Engineer: A tryptophan on a helix marks this site on a PIN domain protein from a Geodermatophilaceae toxin system.

The target is: MIVLDASALLALIKQEPGWDVVATAAAAEDATVSSVNYSETLQKAARLGVQPELVDSHLDALGITVSQFGRLDARLAASFYRHGSDLSLGDRACLALARNLSSPAYTADRAWLNWASQLAVEVRVIRGAAT

The starting nanobody is: EVQLVESGGGVVQPGGSLRLSCAASGSTDDVLMEAWYRQAPGKQRELVALIMIGGNSASADSVKGRFTISRVNAKDTVYLQMNSLRPEDTALYYCYMPSFSEDKASEYWGQGTLVTVSS

Co-folded model of the target and the binder:
């Protein structure tokens, strides 16, 4: 099982650097995204003129499911909060889902590597340092 | 409904090459992705390569640089060019095509074509 954040999904849809890492991983094993990160993806896609149906088509093509952000996820995401940190609620929703599923989280945000051991979440960055 | 027919498998020596073909028939208008998977005896099925409708493609790390997936839209055919073959590439190779017609996800698999790499 793997968990994707909004940046990983957007890379897939826009075919940005790292899209191939996301596509091959999601084709090789079960993949999911928190409904919070799904909503975030739709919001950002809309700014690019990309309709929700196209986003859903990409999810369906790779068998990527949308996981509800439930009470257990919400409690865990709250416990990940650090005053003054750069982890948004959306970031913490993804990380909480990954922790609850004992599964790696995929992101384009290298800053998550600073949090991996502290939060007991395996983080996989989909692209290298900025080119 | 889609039907997939693989061809091009056979016996080849290590270092040799093969080209697999997957011909699709039926309606393919709703397809965003096609892939090749393989399964060796006693192992789990694994992804080999995939191609998106826009032509961008990706390969598994175990075959990167040796295998290339391509699509000829006029023939509704996807190819897997396999170079520098190794004994560990011996497997049954399957073509895969998900479909999204009528808000349903469907999966189409070919019957498989056998590739044997041995001296």
């Amino acid at each position: 099982m793997i968990v994707l954040d909004a940046s990983a999904l957007l890379a897939l849809i826009k075919q940005e650097p790292g899209w191939d890492v996301v596509a091959t991983a999601a084709a090789a094993e079960d993949a999911t995204v928190s409904s919070v990160n799904y909503s975030e993806t739709l919001q950002k896609a809309a700014r690019l003129g990309v309709q929700p149906e196209l986003v859903d088509s990409h999810l369906d093509a790779l068998g990527i499911t949308v996981s509800q952000f439930g009470r257990l996820d919400a409690r865990l995401a709250a416990s990940f909060y650090r005053h003054g940190s750069d982890l948004s609620l959306g970031d913490r929703a993804c990380l909480a889902l990954a922790r609850n599923l004992s599964s790696p989280a995929y992101t384009a945000d290298r800053a998550w590597l600073n949090w991996a051991s502290q939060l007991a979440v395996e983080v996989r960055v989909i692209r290298g340092a900025a080119t | 409904e889609v039907q997939l027919v693989e061809s091009g498998g056979g016996v080849v020596q290590p270092g040799g090459s093969l080209r697999l073909s997957c011909a699709a028939s039926g309606s393919t208008d709703d397809v965003l992705m096609e892939a090749w998977y393989r399964q060796a005896p006693g192992k789990q099925r694994e992804l080999v390569a995939l191609i998106m409708i826009g032509g961008n493609s990706a390969s598994a790390d175990s075959v990167k640089g040796r295998f290339t997936i391509s699509r000829v839209n006029a023939k509704d055919t996807v190819y897997l060019q396999m170079n520098s073959l190794r004994p560990e590439d011996t497997a049954l190779y399957y073509c895969y095509m998900p479909s999204f017609s009528e808000d349903k996800a469907s999966e189409y698999w070919g019957q498989g074509t056998l590739v044997t790499v041995s001296s």

Analyst: That tryptophan, W19, meets the binder's CDR2. The framework rests on target T24 and A27, while CDR1 and CDR3 cover target S57, D60 and A61. All structures and effects on binding here are computed, not measured.

Engineer: Each mutant is compared with the reference, the best design so far, and changes always name binder residues. What about A58->I, where the CDR2 alanine lies against target D20?

Analyst: It is predicted to bind worse. No reliable pose emerges, but a branched side chain may be too bulky beside this helix.

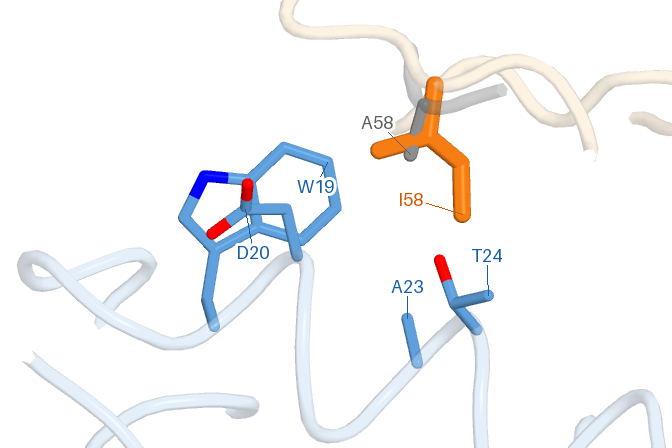
A58->I near target W19 and D20, with the old side chain gray, the new one orange and target residues blue. In every panel, a dashed line is a polar contact in that particular model; the description keeps to bonds found in a majority of the models.

Engineer: In CDR1, L32 touches target S57 and A61. What does L32->F do?

Analyst: Predicted affinity is lower. The binder's placement is uncertain, so crowding by the rigid ring is only a guess.

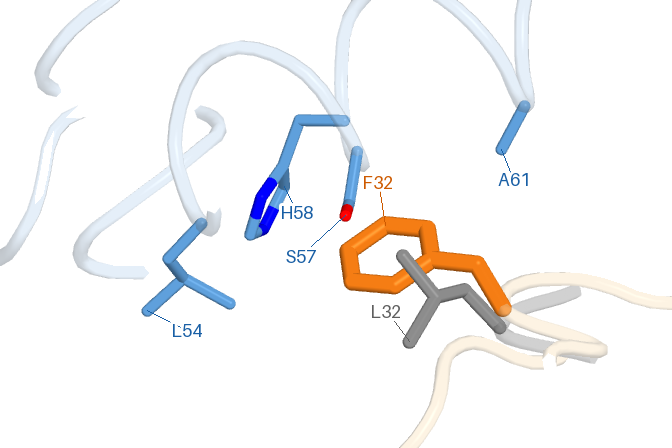
L32->F near target S57, H58 and A61.

Engineer: And N56->S? This CDR2 asparagine hydrogen-bonds to target Q15 and rests against both Q15 and W19.

Analyst: That is a predicted loss, with no dependable pose. Serine may be too short to reproduce the amide's contacts.

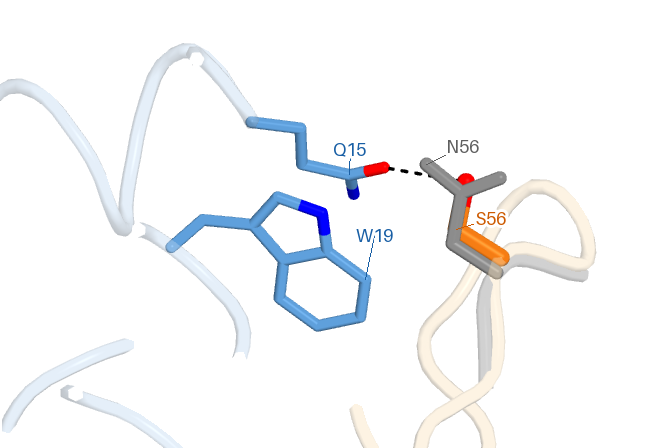
N56->S beside target Q15 and W19.

Engineer: Next door, the binder's S57 only grazes target W19. How does S57->N fare?

Analyst: It comes out behind in the prediction. The pose is unresolved, and so faint an original contact does not explain why.

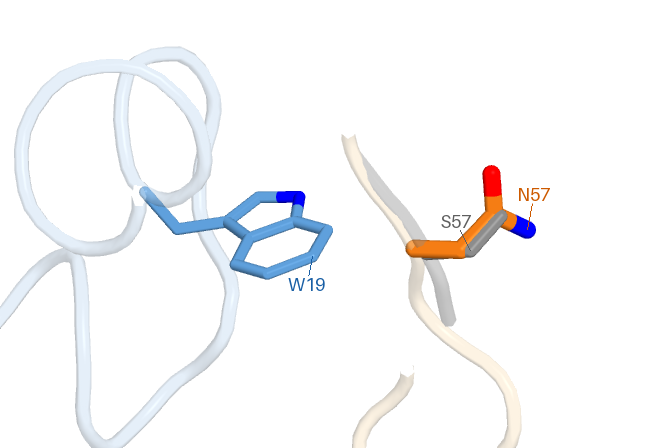
S57->N near target W19, overlaid on the reference pose.

Engineer: Take M52->N, A58->D, S59->N and P98->I together. The old residues meet target W19, D20, T24 (faintly) and A61, respectively.

Analyst: The set is predicted to be harmful and gives no trustworthy pose. Aspartate might repel target D20, but no single change can be blamed.

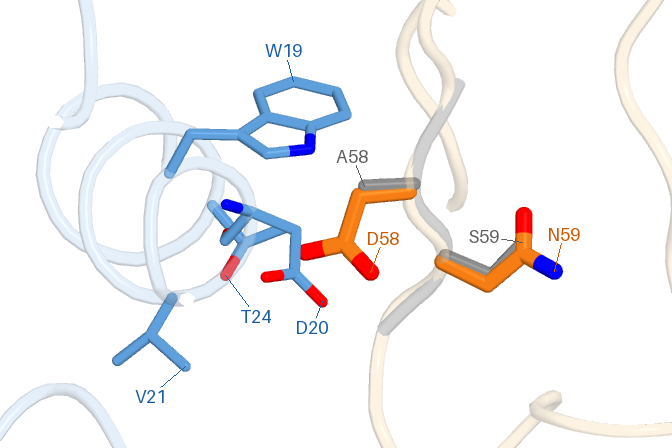
A58->D and S59->N near target D20 and T24, overlaid on the reference pose.

Engineer: What about L32->V, M33->V, N56->V and F100->M? The first two residues share target A61, N56 holds target Q15 and W19, and F100 lies on target D60.

Analyst: This mutant is predicted to bind worse. Its placement is unclear, though trimming several contacting side chains at once could leave gaps.

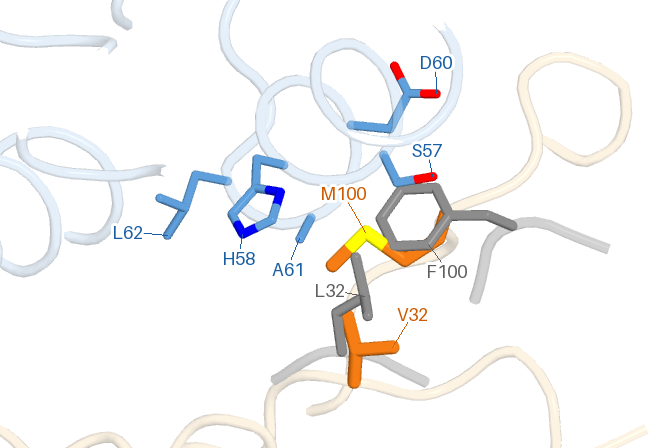
L32->V and F100->M near target S57, D60 and A61, overlaid on the reference pose.

Engineer: In CDR3, P98 sits against target A61. What happens with P98->V?

Analyst: Predicted affinity is far higher, and this becomes the reference. Valine still covers A61. Binder L32 trades target S57 for D60, and binder M52 moves from target W19 to L62. Valine restores a backbone NH and removes proline's ring constraint, which may let the binder settle better around the small, nonpolar alanine.

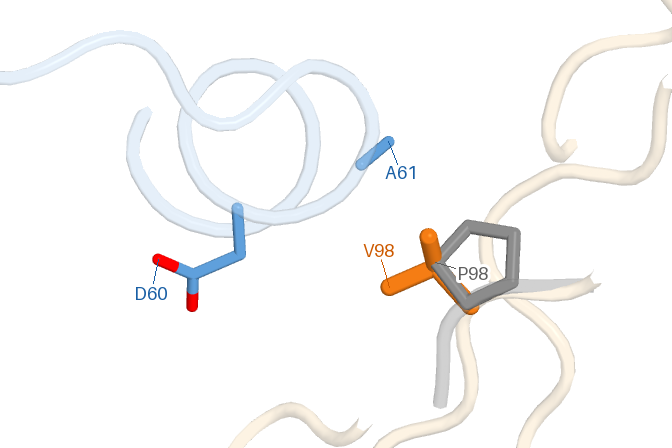
P98->V beside target D60 and A61.

Engineer: With V98 kept, consider L50->P, S57->G, A58->Q and F100->Y. L50 covers target A23 and T24, and A58 meets target D20. Binder S57 and F100 merely brush target W19 and D60.

Analyst: The predicted loss is large, and no credible pose remains. Proline could distort the strand leading into CDR2, though its effect is not isolated.

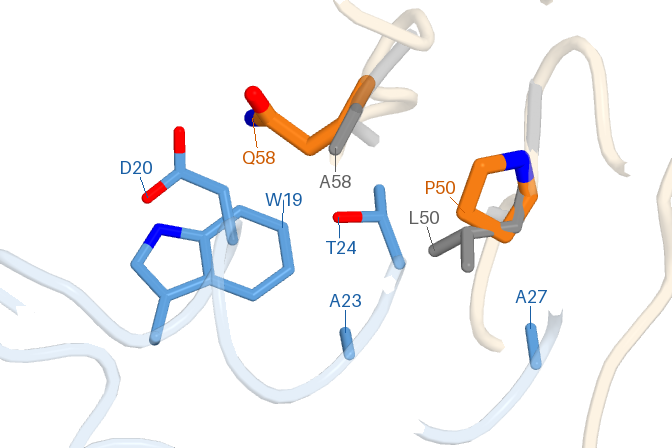
L50->P and A58->Q near target D20, A23 and T24, overlaid on the reference pose.

Engineer: How about N56->V, S57->N, A58->W and F100->Y? The three CDR2 residues face target Q15, W19 and D20, while F100 skims target D60.

Analyst: It is predicted to bind much worse, with no settled pose. Valine's side chain cannot hydrogen-bond to Q15, and tryptophan may not fit where alanine sits.

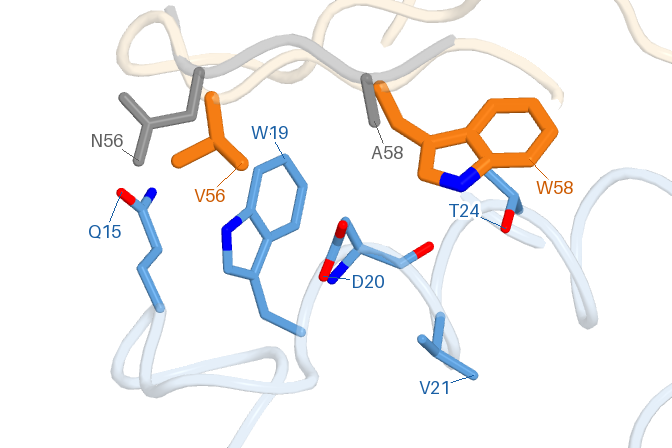
A58->W and N56->V near target Q15, W19 and D20, overlaid on the reference pose.

Engineer: And L32->F, S59->N, V98->T and F100->M? L32 contacts target D60 and A61, and V98 shares A61. S59 and F100 lightly touch target T24 and D60.

Analyst: This falls far behind in the prediction. F32 reaches target H58, A61 and L62, and M100 meets target S57 and A61. However, T98 hardly reaches A61, and binder M33 leaves it. Threonine resembles valine in shape, but its hydroxyl may suit this nonpolar spot poorly. The other changes could also contribute.

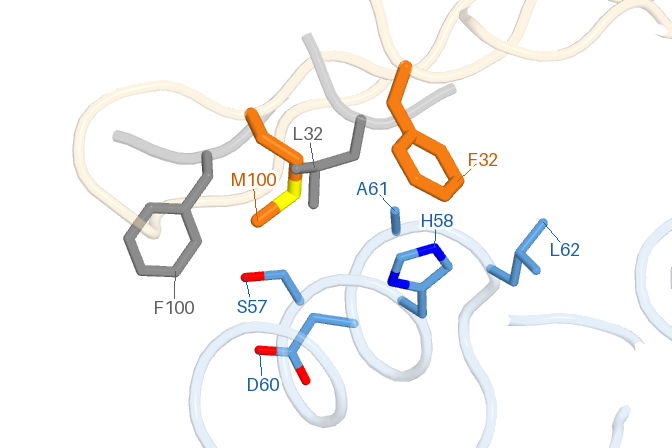
L32->F and F100->M near target S57, H58, A61 and L62.

Engineer: What of L32->I, M52->F, I53->S and E107->Y? L32 rests on target D60 and A61, and M52 on target L62. I53 grazes target Q15 and H58, while E107 in CDR3 has no stable partner.

Analyst: Predicted affinity is much lower. The binder shifts, putting I32 on target L54, F52 on target Q15 and W19, and Y107 on target D60. Framework Y37 loses its hydrogen bond to target A27, and binder M33 leaves target A61. The new contacts apparently cannot make up for the old seating.

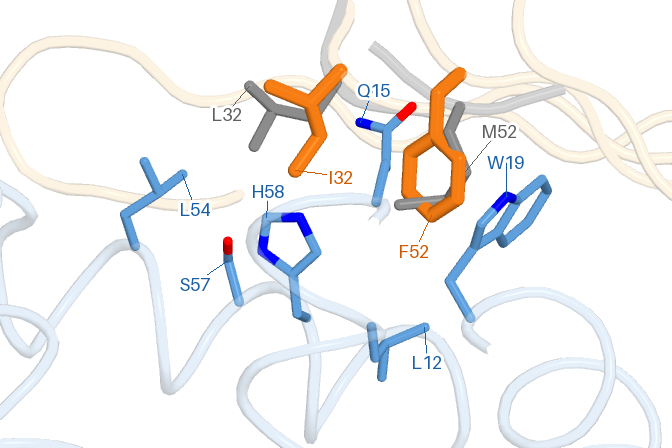
M52->F and L32->I near target Q15, W19 and L54, with the old binder overlaid on the new pose.

Engineer: Consider L50->D, S57->R, S59->Y and V98->A. L50 covers target A23 and T24, V98 covers target A61, and the serines brush target W19 and T24.

Analyst: Together they are predicted to be very harmful. With no reliable pose, I can only suspect the cost of burying a charge at position 50 and shrinking position 98.

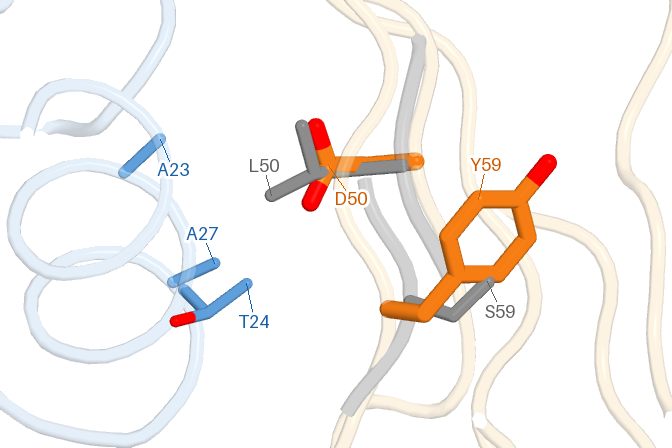
L50->D and S59->Y near target A23, T24 and A27, overlaid on the reference pose.

Engineer: What about L32->V, S57->A, F100->Y and E107->R? L32 lies on target D60 and A61, the serine skims target W19, F100 skims D60, and E107 lacks a lasting contact.

Analyst: This mutant is predicted to bind better and becomes the reference. V32 keeps A61, and A57 still grazes W19. Y100 spreads over target D56, S57 and D60, while R107 hydrogen-bonds to the backbone of D60. A polar ring and a switch from negative to positive charge plausibly suit this acidic helix, though the gain belongs to the whole set.

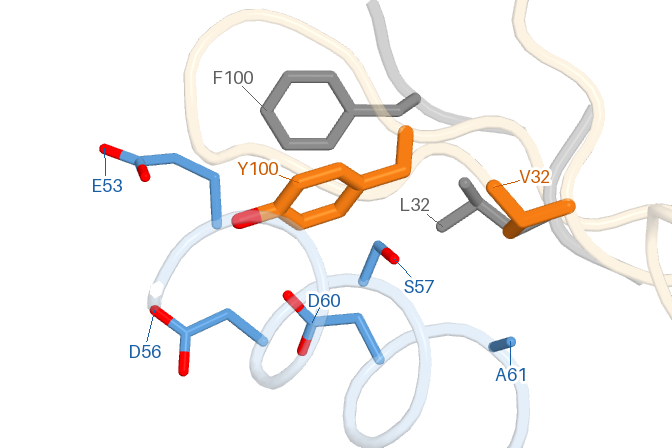
L32->V and F100->Y near target D56, S57, D60 and A61.

Engineer: From there, take S59->V, Y100->A, D103->M and R107->N. Y100 and R107 hold that helix, while S59 and D103 just reach target T24 and E53.

Analyst: That brings a large predicted loss. The pose moves, A100 retains only target S57, and N107 merely brushes target A61, which binder V32 and M33 both leave. Removing the ring and the arginine together probably loosens CDR3's hold.

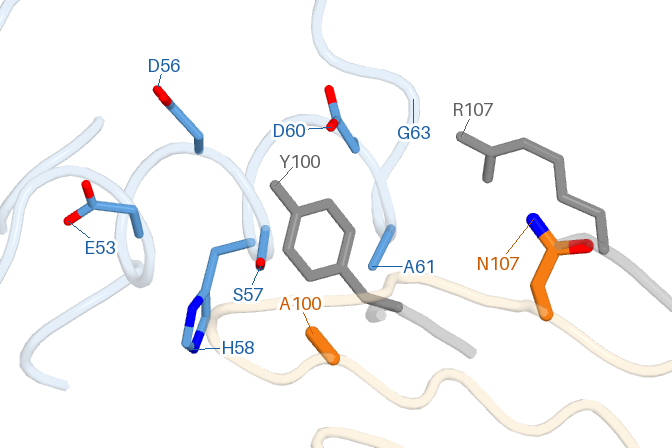
Y100->A and R107->N near target D56, S57, D60 and A61.

Engineer: And R107->A alone, replacing the side chain bonded to target D60's backbone?

Analyst: It is predicted to bind worse. Alanine makes no persistent target contact, suggesting that arginine contributes through its reach, hydrogen bond or charge.

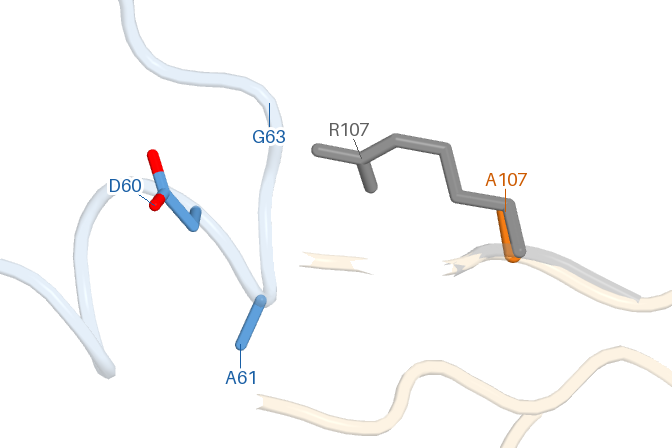
R107->A near target D60, A61 and G63.

Engineer: How do M33->L, A58->L, S59->Y and R107->K fare? On the target, M33 now touches A61 and L62, A58 touches W19 and D20, S59 grazes T24, and R107 bonds to D60.

Analyst: They come out far behind in the prediction. L33 keeps the methionine's partners, but the binder shifts and K107 bonds to the backbone of target A26 and E29. Framework Y37 moves its hydrogen bond to target A23, and framework L47 leaves target T24 and A27. Added bulk in CDR2 may displace the binder, so this is no clean test of lysine.

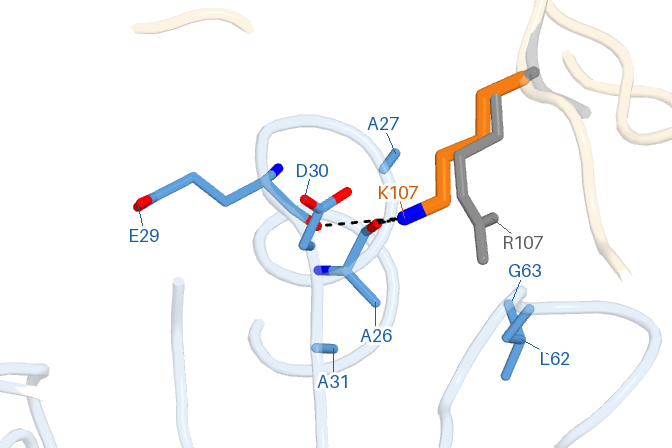
R107->K near target A26 and E29, with the old binder overlaid on the new pose.

Engineer: What about N56->G, D103->G, S106->N and R107->H? N56 and R107 hydrogen-bond to target Q15 and D60, D103 skims target E53, and S106 has no regular partner.

Analyst: The set is predicted to be harmless, about level with the reference, which stays. H107 only grazes D60, but binder G56 and I53 both bond to Q15 through their backbones. Glycine may let CDR2 approach closely enough to offset the lost arginine.

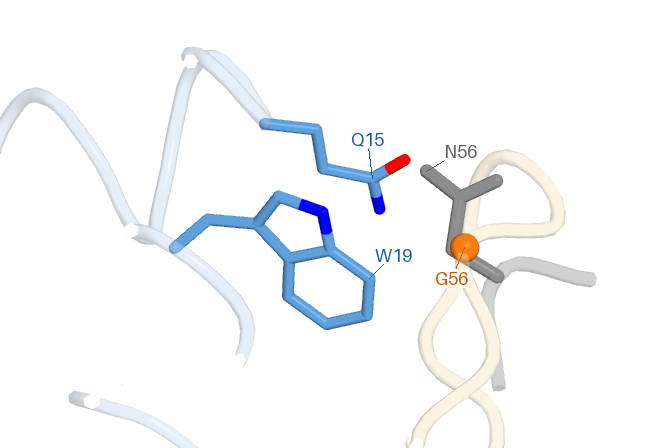
N56->G beside target Q15 and W19.

Engineer: Which design is best overall?

Analyst: The one carrying P98->V plus L32->V, S57->A, F100->Y and E107->R. It is predicted to bind far better than the start, with a confidently modelled interface.

Its sequence is: EVQLVESGGGVVQPGGSLRLSCAASGSTDDVVMEAWYRQAPGKQRELVALIMIGGNAASADSVKGRFTISRVNAKDTVYLQMNSLRPEDTALYYCYMVSYSEDKASRYWGQGTLVTVSS

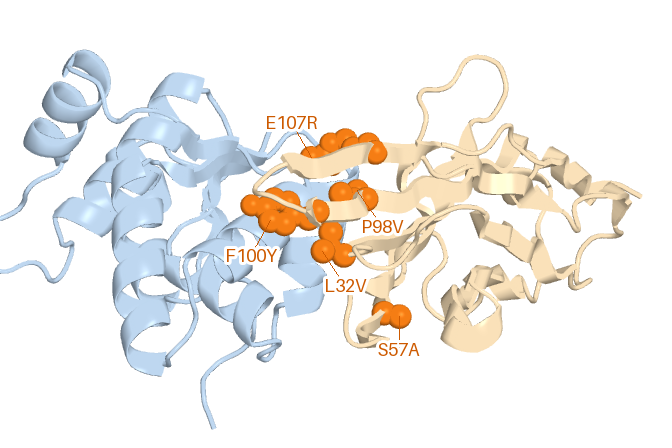
The final complex, with the target pale blue, the binder pale orange and side chains that differ from the start as orange spheres.

Engineer: So what does this target want from a binder?

Analyst: The predictions favor nonpolar side chains around target A61 and L62, supplied by binder V32, M33, M52 and especially V98, the only change with an isolated gain. Along the acidic stretch at target D56 and D60, they favor tyrosine at binder position 100 and arginine at 107, although only arginine has separate support.

On the W19 helix, the favored design keeps leucines at binder positions 47 and 50, a small alanine at 58, and Y37's hydrogen bond to the backbone of target A27. Target Q15 takes a hydrogen bond from binder N56, or from a glycine backbone in one combination.

The predictions argue against proline at binder position 98, phenylalanine at 32, serine at 56, asparagine at 57 and bulk at 58. Less directly, they disfavor proline or charge at 50, and combinations that add contacts while pulling the framework out of place.